# A minibinder against an HxlR-type helix-turn-helix protein

Our starting design is a 69-residue helical minibinder, lying against an HTH hxlR-type domain-containing protein from Actinomycetes. Nothing here has been measured: every structure and every effect is a prediction.

The target: MAKAPRRGPYICGIDAALDVVSGKWKGLILWELDAHRVRRFAELRRGLPGVSEKMLTQHLREMEEDGLVHREVHAEVPPRVEYSLTEHGRTLNQALGPLGAWGVERMRREGPEALDVAETSHG

The starting design: SPELYYYYEKTKKLIDQMGELAKTEADKKVVRRSRKYLEKAYKKGNQKKVNKTYLWLKEYHGQLAIENQ

Modelled complex:
Amino acid sequence: MAKAPRRGPYICGIDAALDVVSGKWKGLILWELDAHRVRRFAELRRGLPGVSEKMLTQHLREMEEDGLVHREVHAEVPPRVEYSLTEHGRTLNQALGPLGAWGVERMRREGPEALDVAETSHG
Amino acid sequence: SPELYYYYEKTKKLIDQMGELAKTEADKKVVRRSRKYLEKAYKKGNQKKVNKTYLWLKEYHGQLAIENQ
């Protein structure tokens, strides 16, 4: 079982929860899988423009090891691999709902122009 | 660029859907700002900004849809 960078023991339940979804992409992956139930790798990439193949592969492995994502391999030529949320992943996504709503209220105030703060200028 | 056009069109569709869902002045303002922001990014051919705008609006649209349940 691979570990996220911060792997307990946890004193705080919020720390324990956030550790498994920290970073830019894992929350988005949870949401994509919840919305679509089952996704192949390419389908996940299309829902997450800007994620690299290497990064998405790494995150899916970590999320599988954390018990959040189920990886199903169908014996075909070539093999078809599908990703979905486990029950544990679904309950985590549900628990994140109110926090997400809180965050969207901030996004509502800031607007899309906030995206410029993190962007490298290209001319 | 087919990639740029693809995410531009998907994002534009999200903005249109948000326009149908927005009830408050705050949400209507976000819709107007988002349309202007997206058009500027697309006109400049800025793939990264279009991608980020798409992801930002997917989250926002999802929340608006929930609030309108």

The binder's first helix touches the target's Arg46 and Pro49. Its second runs along the target's Arg108 to Asp116, and its third reaches from the target's Trp25 and Pro49 across to Met107 and Leu115.

Each variant is built on the working design, the best so far, and compared with it. Mutations are always in the binder, and I'll say whenever a residue is the target's.

## Lysine in place of Ala41 and His61, glutamine in place of Glu59, serine in place of Asn68

The predicted binding call for this variant is a gain. Lys41 takes over from Lys49 in pairing with the target's Asp116, while Lys48 and Lys52 reach the target's Glu119. Residue 59 leaves the target's Trp31 and Met107 for Leu28; positions 61 and 68 make no lasting contact. The added charge pairing may help, though we can't single out one mutation. All four enter the working design.

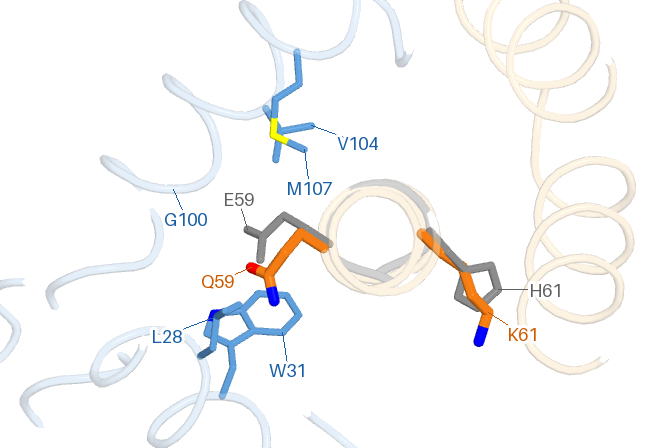
Glutamine at 59 and lysine at 61 with the target's Leu28, Trp31 and Met107; old side chains are gray, new ones orange, target residues blue. In every panel, a dashed line is a polar contact in that particular model; only those that persist from model to model count as bonds in the text.

## Methionine in place of Lys41, tryptophan in place of Tyr54, phenylalanine in place of Trp56, isoleucine in place of Leu64

With these mutations, predicted affinity drops sharply, and no reliable placement emerges. Methionine can't keep the salt bridge to the target's Asp116, and phenylalanine offers less surface than Trp56 spreads over the target's Met107, Gly111, Pro112 and Leu115. Either could matter.

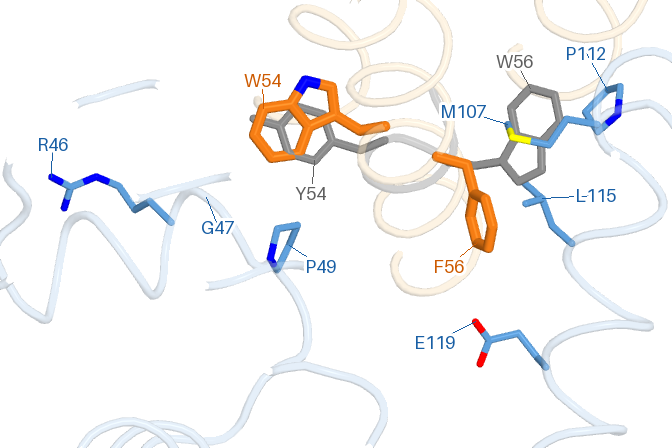
Phenylalanine at 56 and tryptophan at 54, with the target's Pro49, Met107 and Leu115.

## Leucine in place of Tyr37, serine in place of Tyr54, histidine in place of Leu55 and Glu67

This variant may well bind far less avidly, and the prediction leaves its position uncertain. Tyr37 normally hydrogen-bonds to the target's Asp116, which leucine can't do. Leu55 sits against the target's Trp25, Leu48 and Pro49, a greasy patch that probably suits polar histidine poorly.

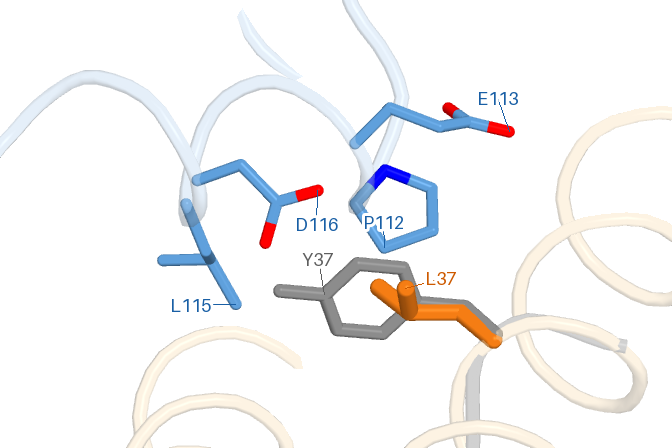
Leucine at 37, overlaid on the earlier pose, with the target's Pro112, Glu113, Leu115 and Asp116.

## Tryptophan in place of Tyr37, lysine in place of Leu64

This pair seems to hurt predicted binding badly. Tryptophan still covers the target's Pro112 and Glu113, but loses the hydrogen bond to its Asp116. Lys64 puts positive charge beside the target's Arg108, whose salt bridge with our Glu67 disappears. Repulsion plausibly contributes.

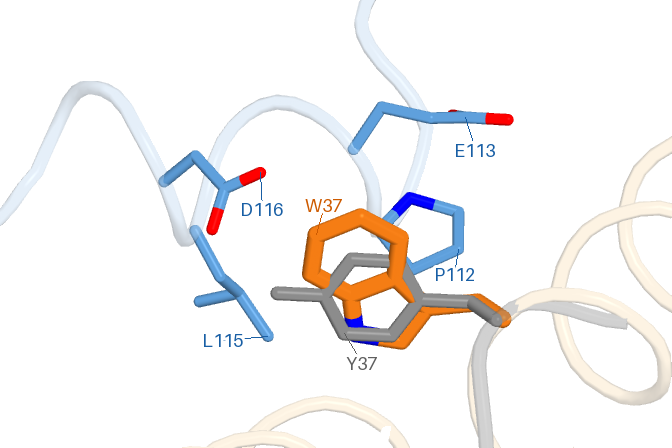
Tryptophan at 37 with the target's Pro112, Glu113, Leu115 and Asp116.

## Phenylalanine in place of Lys49, tryptophan in place of Glu67

Carrying these, the modelled complex appears far less stable than the working design's. Two salt bridges go, to the target's Glu119 and Arg108. The binder settles differently, with Trp67 against the target's Leu60, Arg61 and Tyr83, so those new contacts belong to another arrangement.

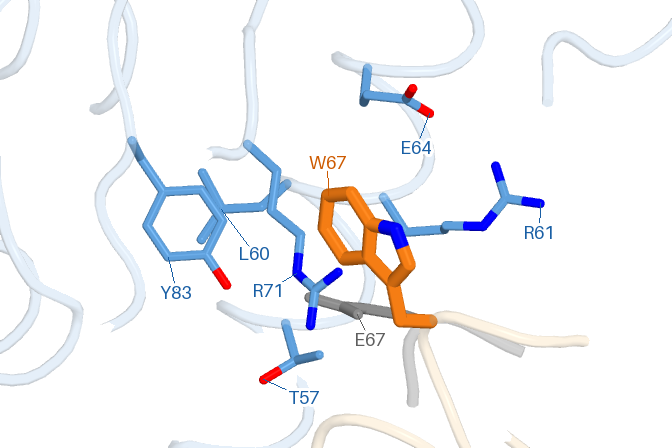
Tryptophan at 67 with the target's Leu60, Arg61 and Tyr83, the old binder overlaid on the new pose.

## Phenylalanine in place of Tyr54, tyrosine in place of Trp56

Predicted binding is much worse than the working design's. Phe54 stays on the target's Pro49, and Tyr56 keeps most of tryptophan's neighbors, even hydrogen-bonding to the target's backbone at Met107 and Gly111. Ala26 slips off the target's Arg108, but the contacts hardly explain so large a loss.

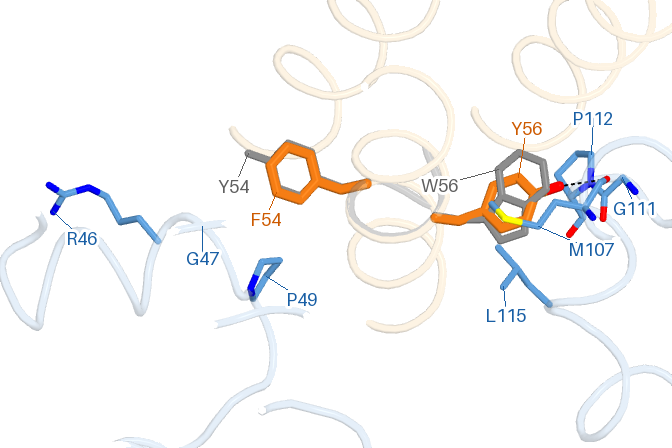
Tyrosine at 56 and phenylalanine at 54, with the target's Pro49, Met107 and Gly111.

## Tyrosine in place of Val30 and Gln59

The computed call is a heavy loss. Both rings find contacts: Tyr30 spreads over the target's Met107 to Pro112, and Tyr59 meets its Trp31 and Gly100. But Ala26 loses the target's Arg108, and Arg33 its hydrogen bond to the target's Glu110. The bulk may be dislodging the second helix.

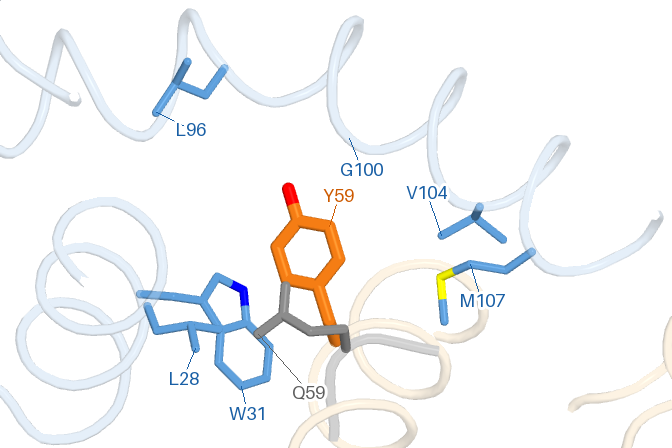
Tyrosine at 59 with the target's Leu28, Trp31 and Gly100.

## Tyrosine in place of Arg33, leucine in place of Lys52

Here affinity is expected to fall steeply, and the binder finds no convincing position. In the working design, Arg33 pairs with the target's Glu113 and Lys52 with its Glu119. Removing two positive charges facing this acidic stretch is a likely cause.

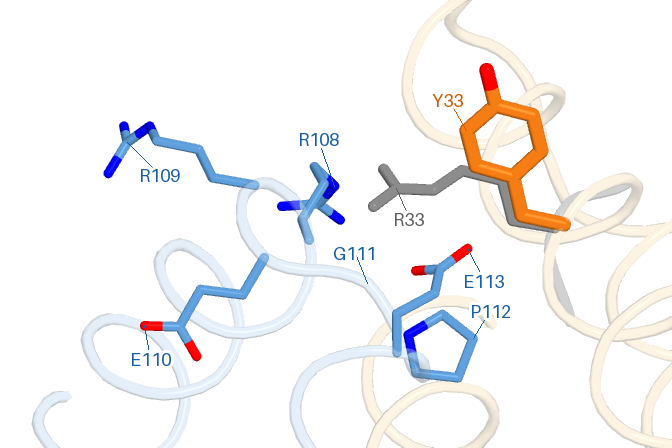
Tyrosine at 33, overlaid on the earlier pose, with the target's Glu110, Pro112 and Glu113.

## Alanine in place of Lys41, aspartate in place of Asn51, arginine in place of Lys52, tyrosine in place of Trp56

The binder is now predicted to hold on far less avidly. Asp51 stays on the target's Pro49, but Ala41 can't reach its Asp116, and Arg52 touches its Glu119 without a salt bridge. Tyr56 loses the target's Gly111 and Pro112. Charge pairing and packing both thin out.

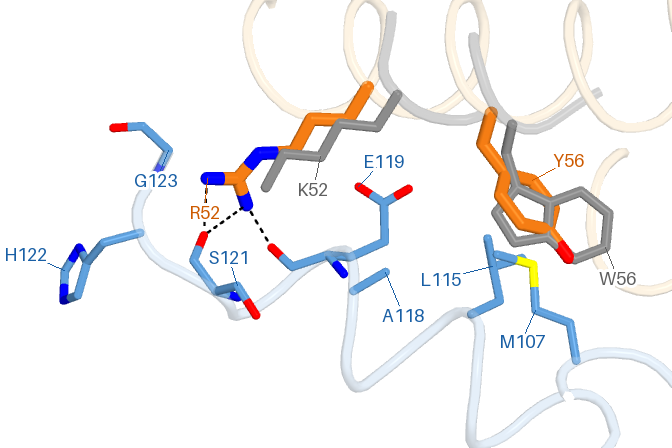
Arginine at 52 and tyrosine at 56, with the target's Met107, Leu115 and Glu119.

## Glutamine in place of Tyr37, aspartate in place of Thr53, alanine in place of Leu64, lysine in place of Glu67

In the model, this set seems very damaging to binding. Gln37 only grazes the target's Glu113, where tyrosine lay across Pro112 to Asp116, and neighboring Arg33 loses contacts too. Asp53 brings charge near the target's nonpolar Pro112, while Lys67 gives up the pairing with its Arg108.

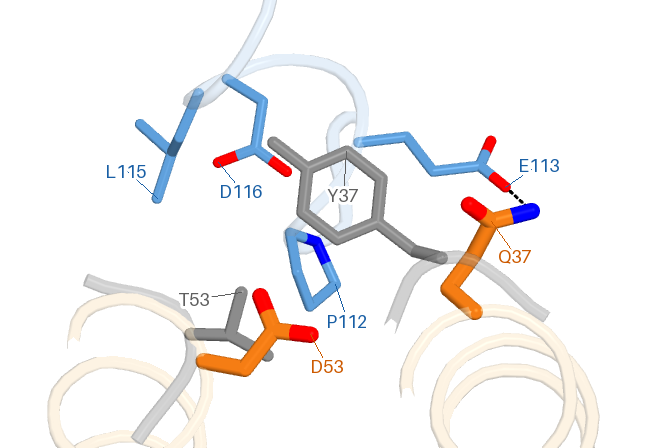
Glutamine at 37 and aspartate at 53, with the target's Pro112, Glu113 and Asp116.

## Leucine in place of Arg33, threonine in place of Gln59

The predicted complex appears much less stable, with no trustworthy arrangement. Leucine has neither the charge for the target's Glu113 nor a side-chain donor for its Glu110 backbone. Shorter threonine might also miss the target's Leu28.

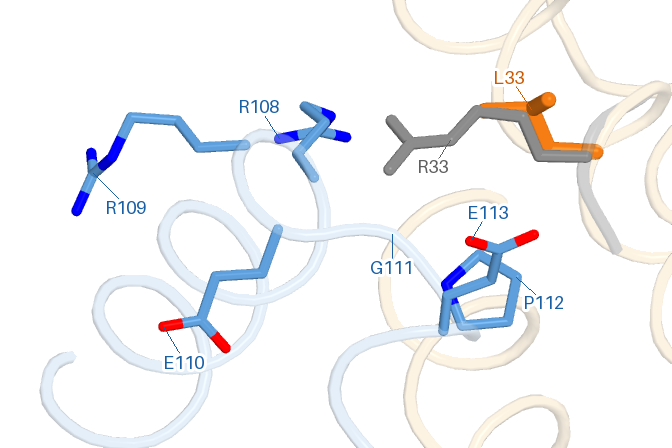
Leucine at 33 with the target's Glu110, Pro112 and Glu113.

## Glutamine in place of Arg33, valine in place of Tyr37, arginine in place of Lys58, histidine in place of Tyr60

Computed binding is far below the working design's, and the placement is unresolved. Arginine could preserve Lys58's pairing with the target's Glu32. But position 33 loses its charge, 37 its ring, and 60 the tyrosine that hydrogen-bonds to the target's Arg108. We can't apportion the loss.

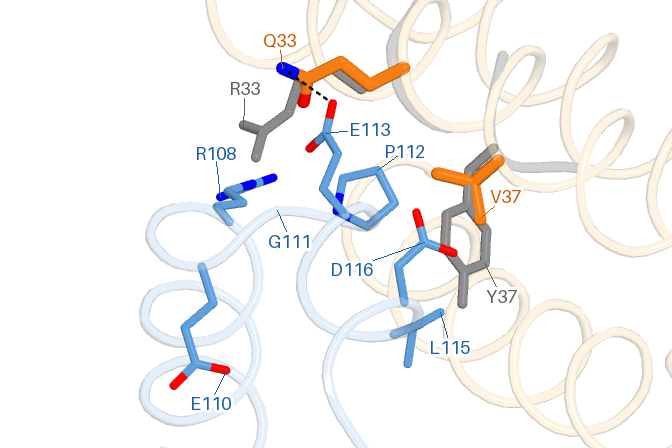
Glutamine at 33 and valine at 37, with the target's Pro112, Glu113 and Asp116.

## Threonine in place of Tyr6, lysine in place of Arg33

The predicted call is essentially no change, so we keep the working design. Tyr6 was only brushing the target's Arg46. Lys33 still rests on the target's Pro112, without arginine's hydrogen bond or salt bridge. Perhaps a long, positive side chain near this acidic stretch is enough.

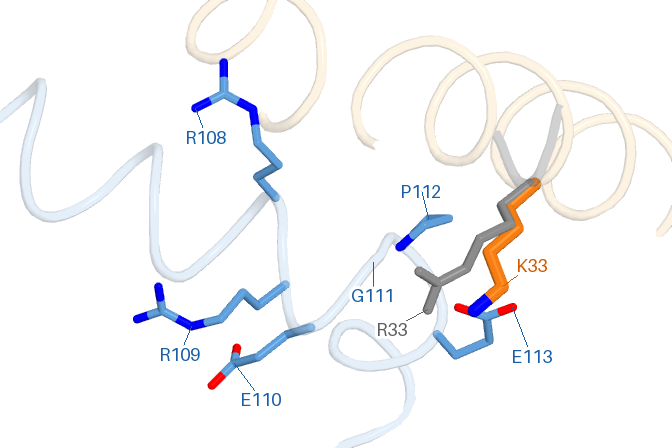
Lysine at 33 with the target's Glu110, Pro112 and Glu113.

## Glycine in place of Ala26, isoleucine in place of Ser34

Affinity will probably decrease a great deal, the model says. Ile34 gains packing on the target's Pro112, but Gly26 and Val30 lose its Arg108, and Arg33 and Tyr37 stop packing on its Glu113. Flexible glycine or bulkier isoleucine may unseat the second helix.

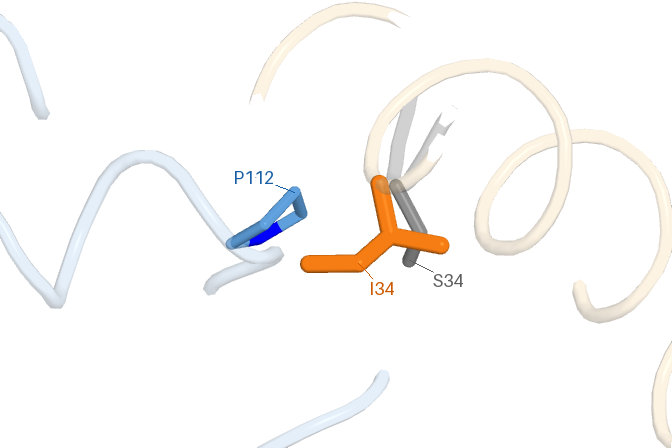
Isoleucine at 34 with the target's Pro112.

## Proline in place of Asp27, asparagine in place of Arg33

This binder may well bind far less avidly; the model can't place it with confidence. Both mutations remove salt bridges, to the target's Arg108 and Glu113 respectively, and proline may also disturb the helix.

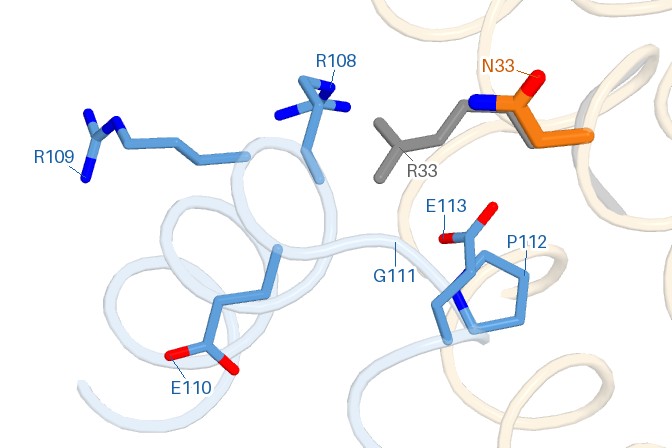
Asparagine at 33, overlaid on the earlier pose, with the target's Glu110, Pro112 and Glu113.

## Glutamate in place of Val30, isoleucine in place of Gln59

These seem to hurt modelled binding severely. Ile59 keeps the target's Leu28 and adds its Met107. You might expect Glu30 to pair with the target's Arg108, but it merely skims it, and Ala26 loses that contact. Compact, nonpolar valine may simply fit better.

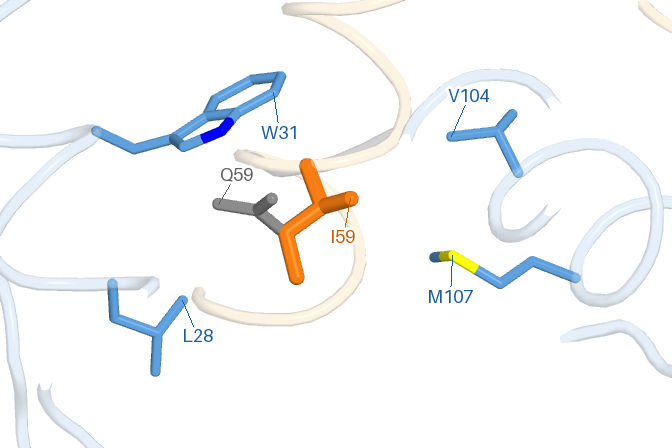
Isoleucine at 59 with the target's Leu28, Trp31 and Met107.

## Alanine in place of Thr53, valine in place of Ala65

The modelled complex appears more stable than the working design's. Residue 53 only brushes the target's Leu115, before and after, and 65 makes no persistent contact. Leu55 does gain the target's Leu28. Alanine favors helices and might help the third helix settle, but the contacts explain little. We carry both mutations forward.

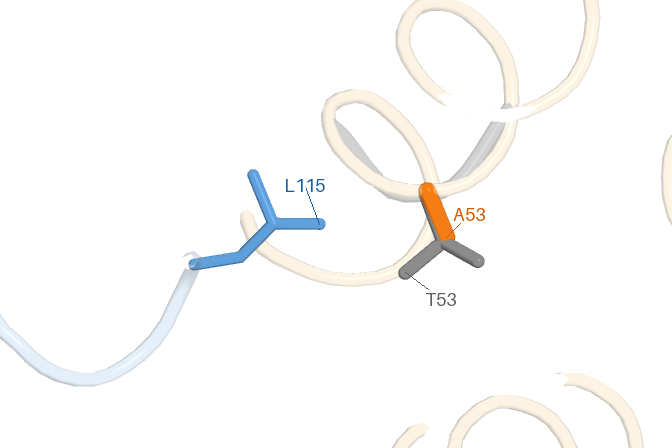
Alanine at 53 with the target's Leu115.

## Glutamate in place of Tyr7, phenylalanine in place of Asn51, leucine in place of Ala53, glutamine in place of Tyr54

Predicted binding is worse than the working design's. Phe51 adds the target's Gly50, and Leu53 packs against its Leu115. But Glu7 loses the hydrogen bond to the target's Arg46 backbone, though Lys10 supplies one, and Gln54 loses the target's Gly47. The two tyrosine rings may suit the target's Pro49 better.

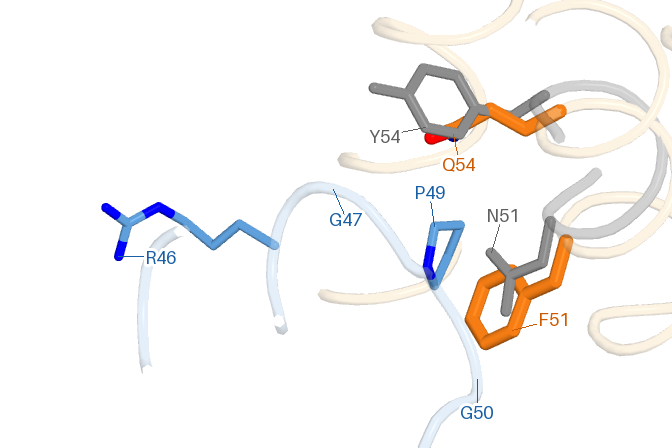
Phenylalanine at 51 and glutamine at 54, with the target's Gly47, Pro49 and Gly50.

## What this target wants

The best design carries Lys41, Ala53, Gln59, Lys61, Val65 and Ser68. It is predicted to bind far better than the start, with a confidently modelled interface.

Its sequence: SPELYYYYEKTKKLIDQMGELAKTEADKKVVRRSRKYLEKKYKKGNQKKVNKAYLWLKQYKGQLVIESQ

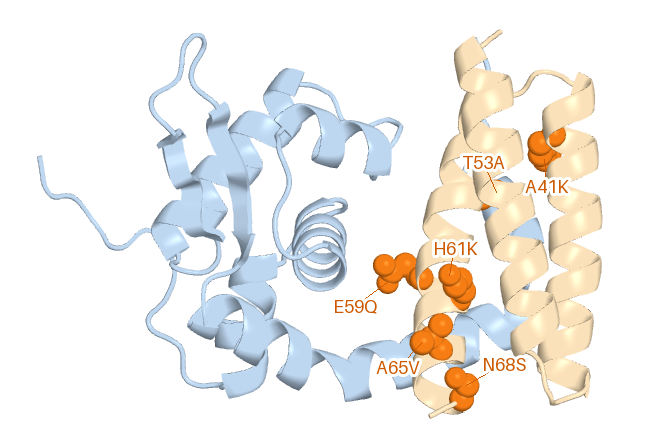
The final complex, target pale blue and binder pale orange, with side chains that differ from the start as orange spheres.

Because mutations always come in groups, these lessons are inferences. The predictions favor a nonpolar center: Trp56 on the target's Met107, Pro112 and Leu115, and Leu55 on its Trp25, Leu28 and Pro49. Around that, they favor tyrosines at 7 and 54 on the target's Pro49, at 37 by its Asp116, and at 60 by its Arg108.

They also favor matched charges: arginine or lysine at 33, with Lys41 and Lys49, facing the target's Glu113, Asp116 and Glu119; Lys58 by its Glu32; and Asp27 and Glu67 by its Arg108. Compact side chains suit 26, 30, 34 and 53, and glutamine serves at 59.

The predictions argue against neutralizing position 33, shrinking Trp56, replacing Tyr37, putting positive charge beside the target's Arg108, or adding bulk that unseats contacts already in place.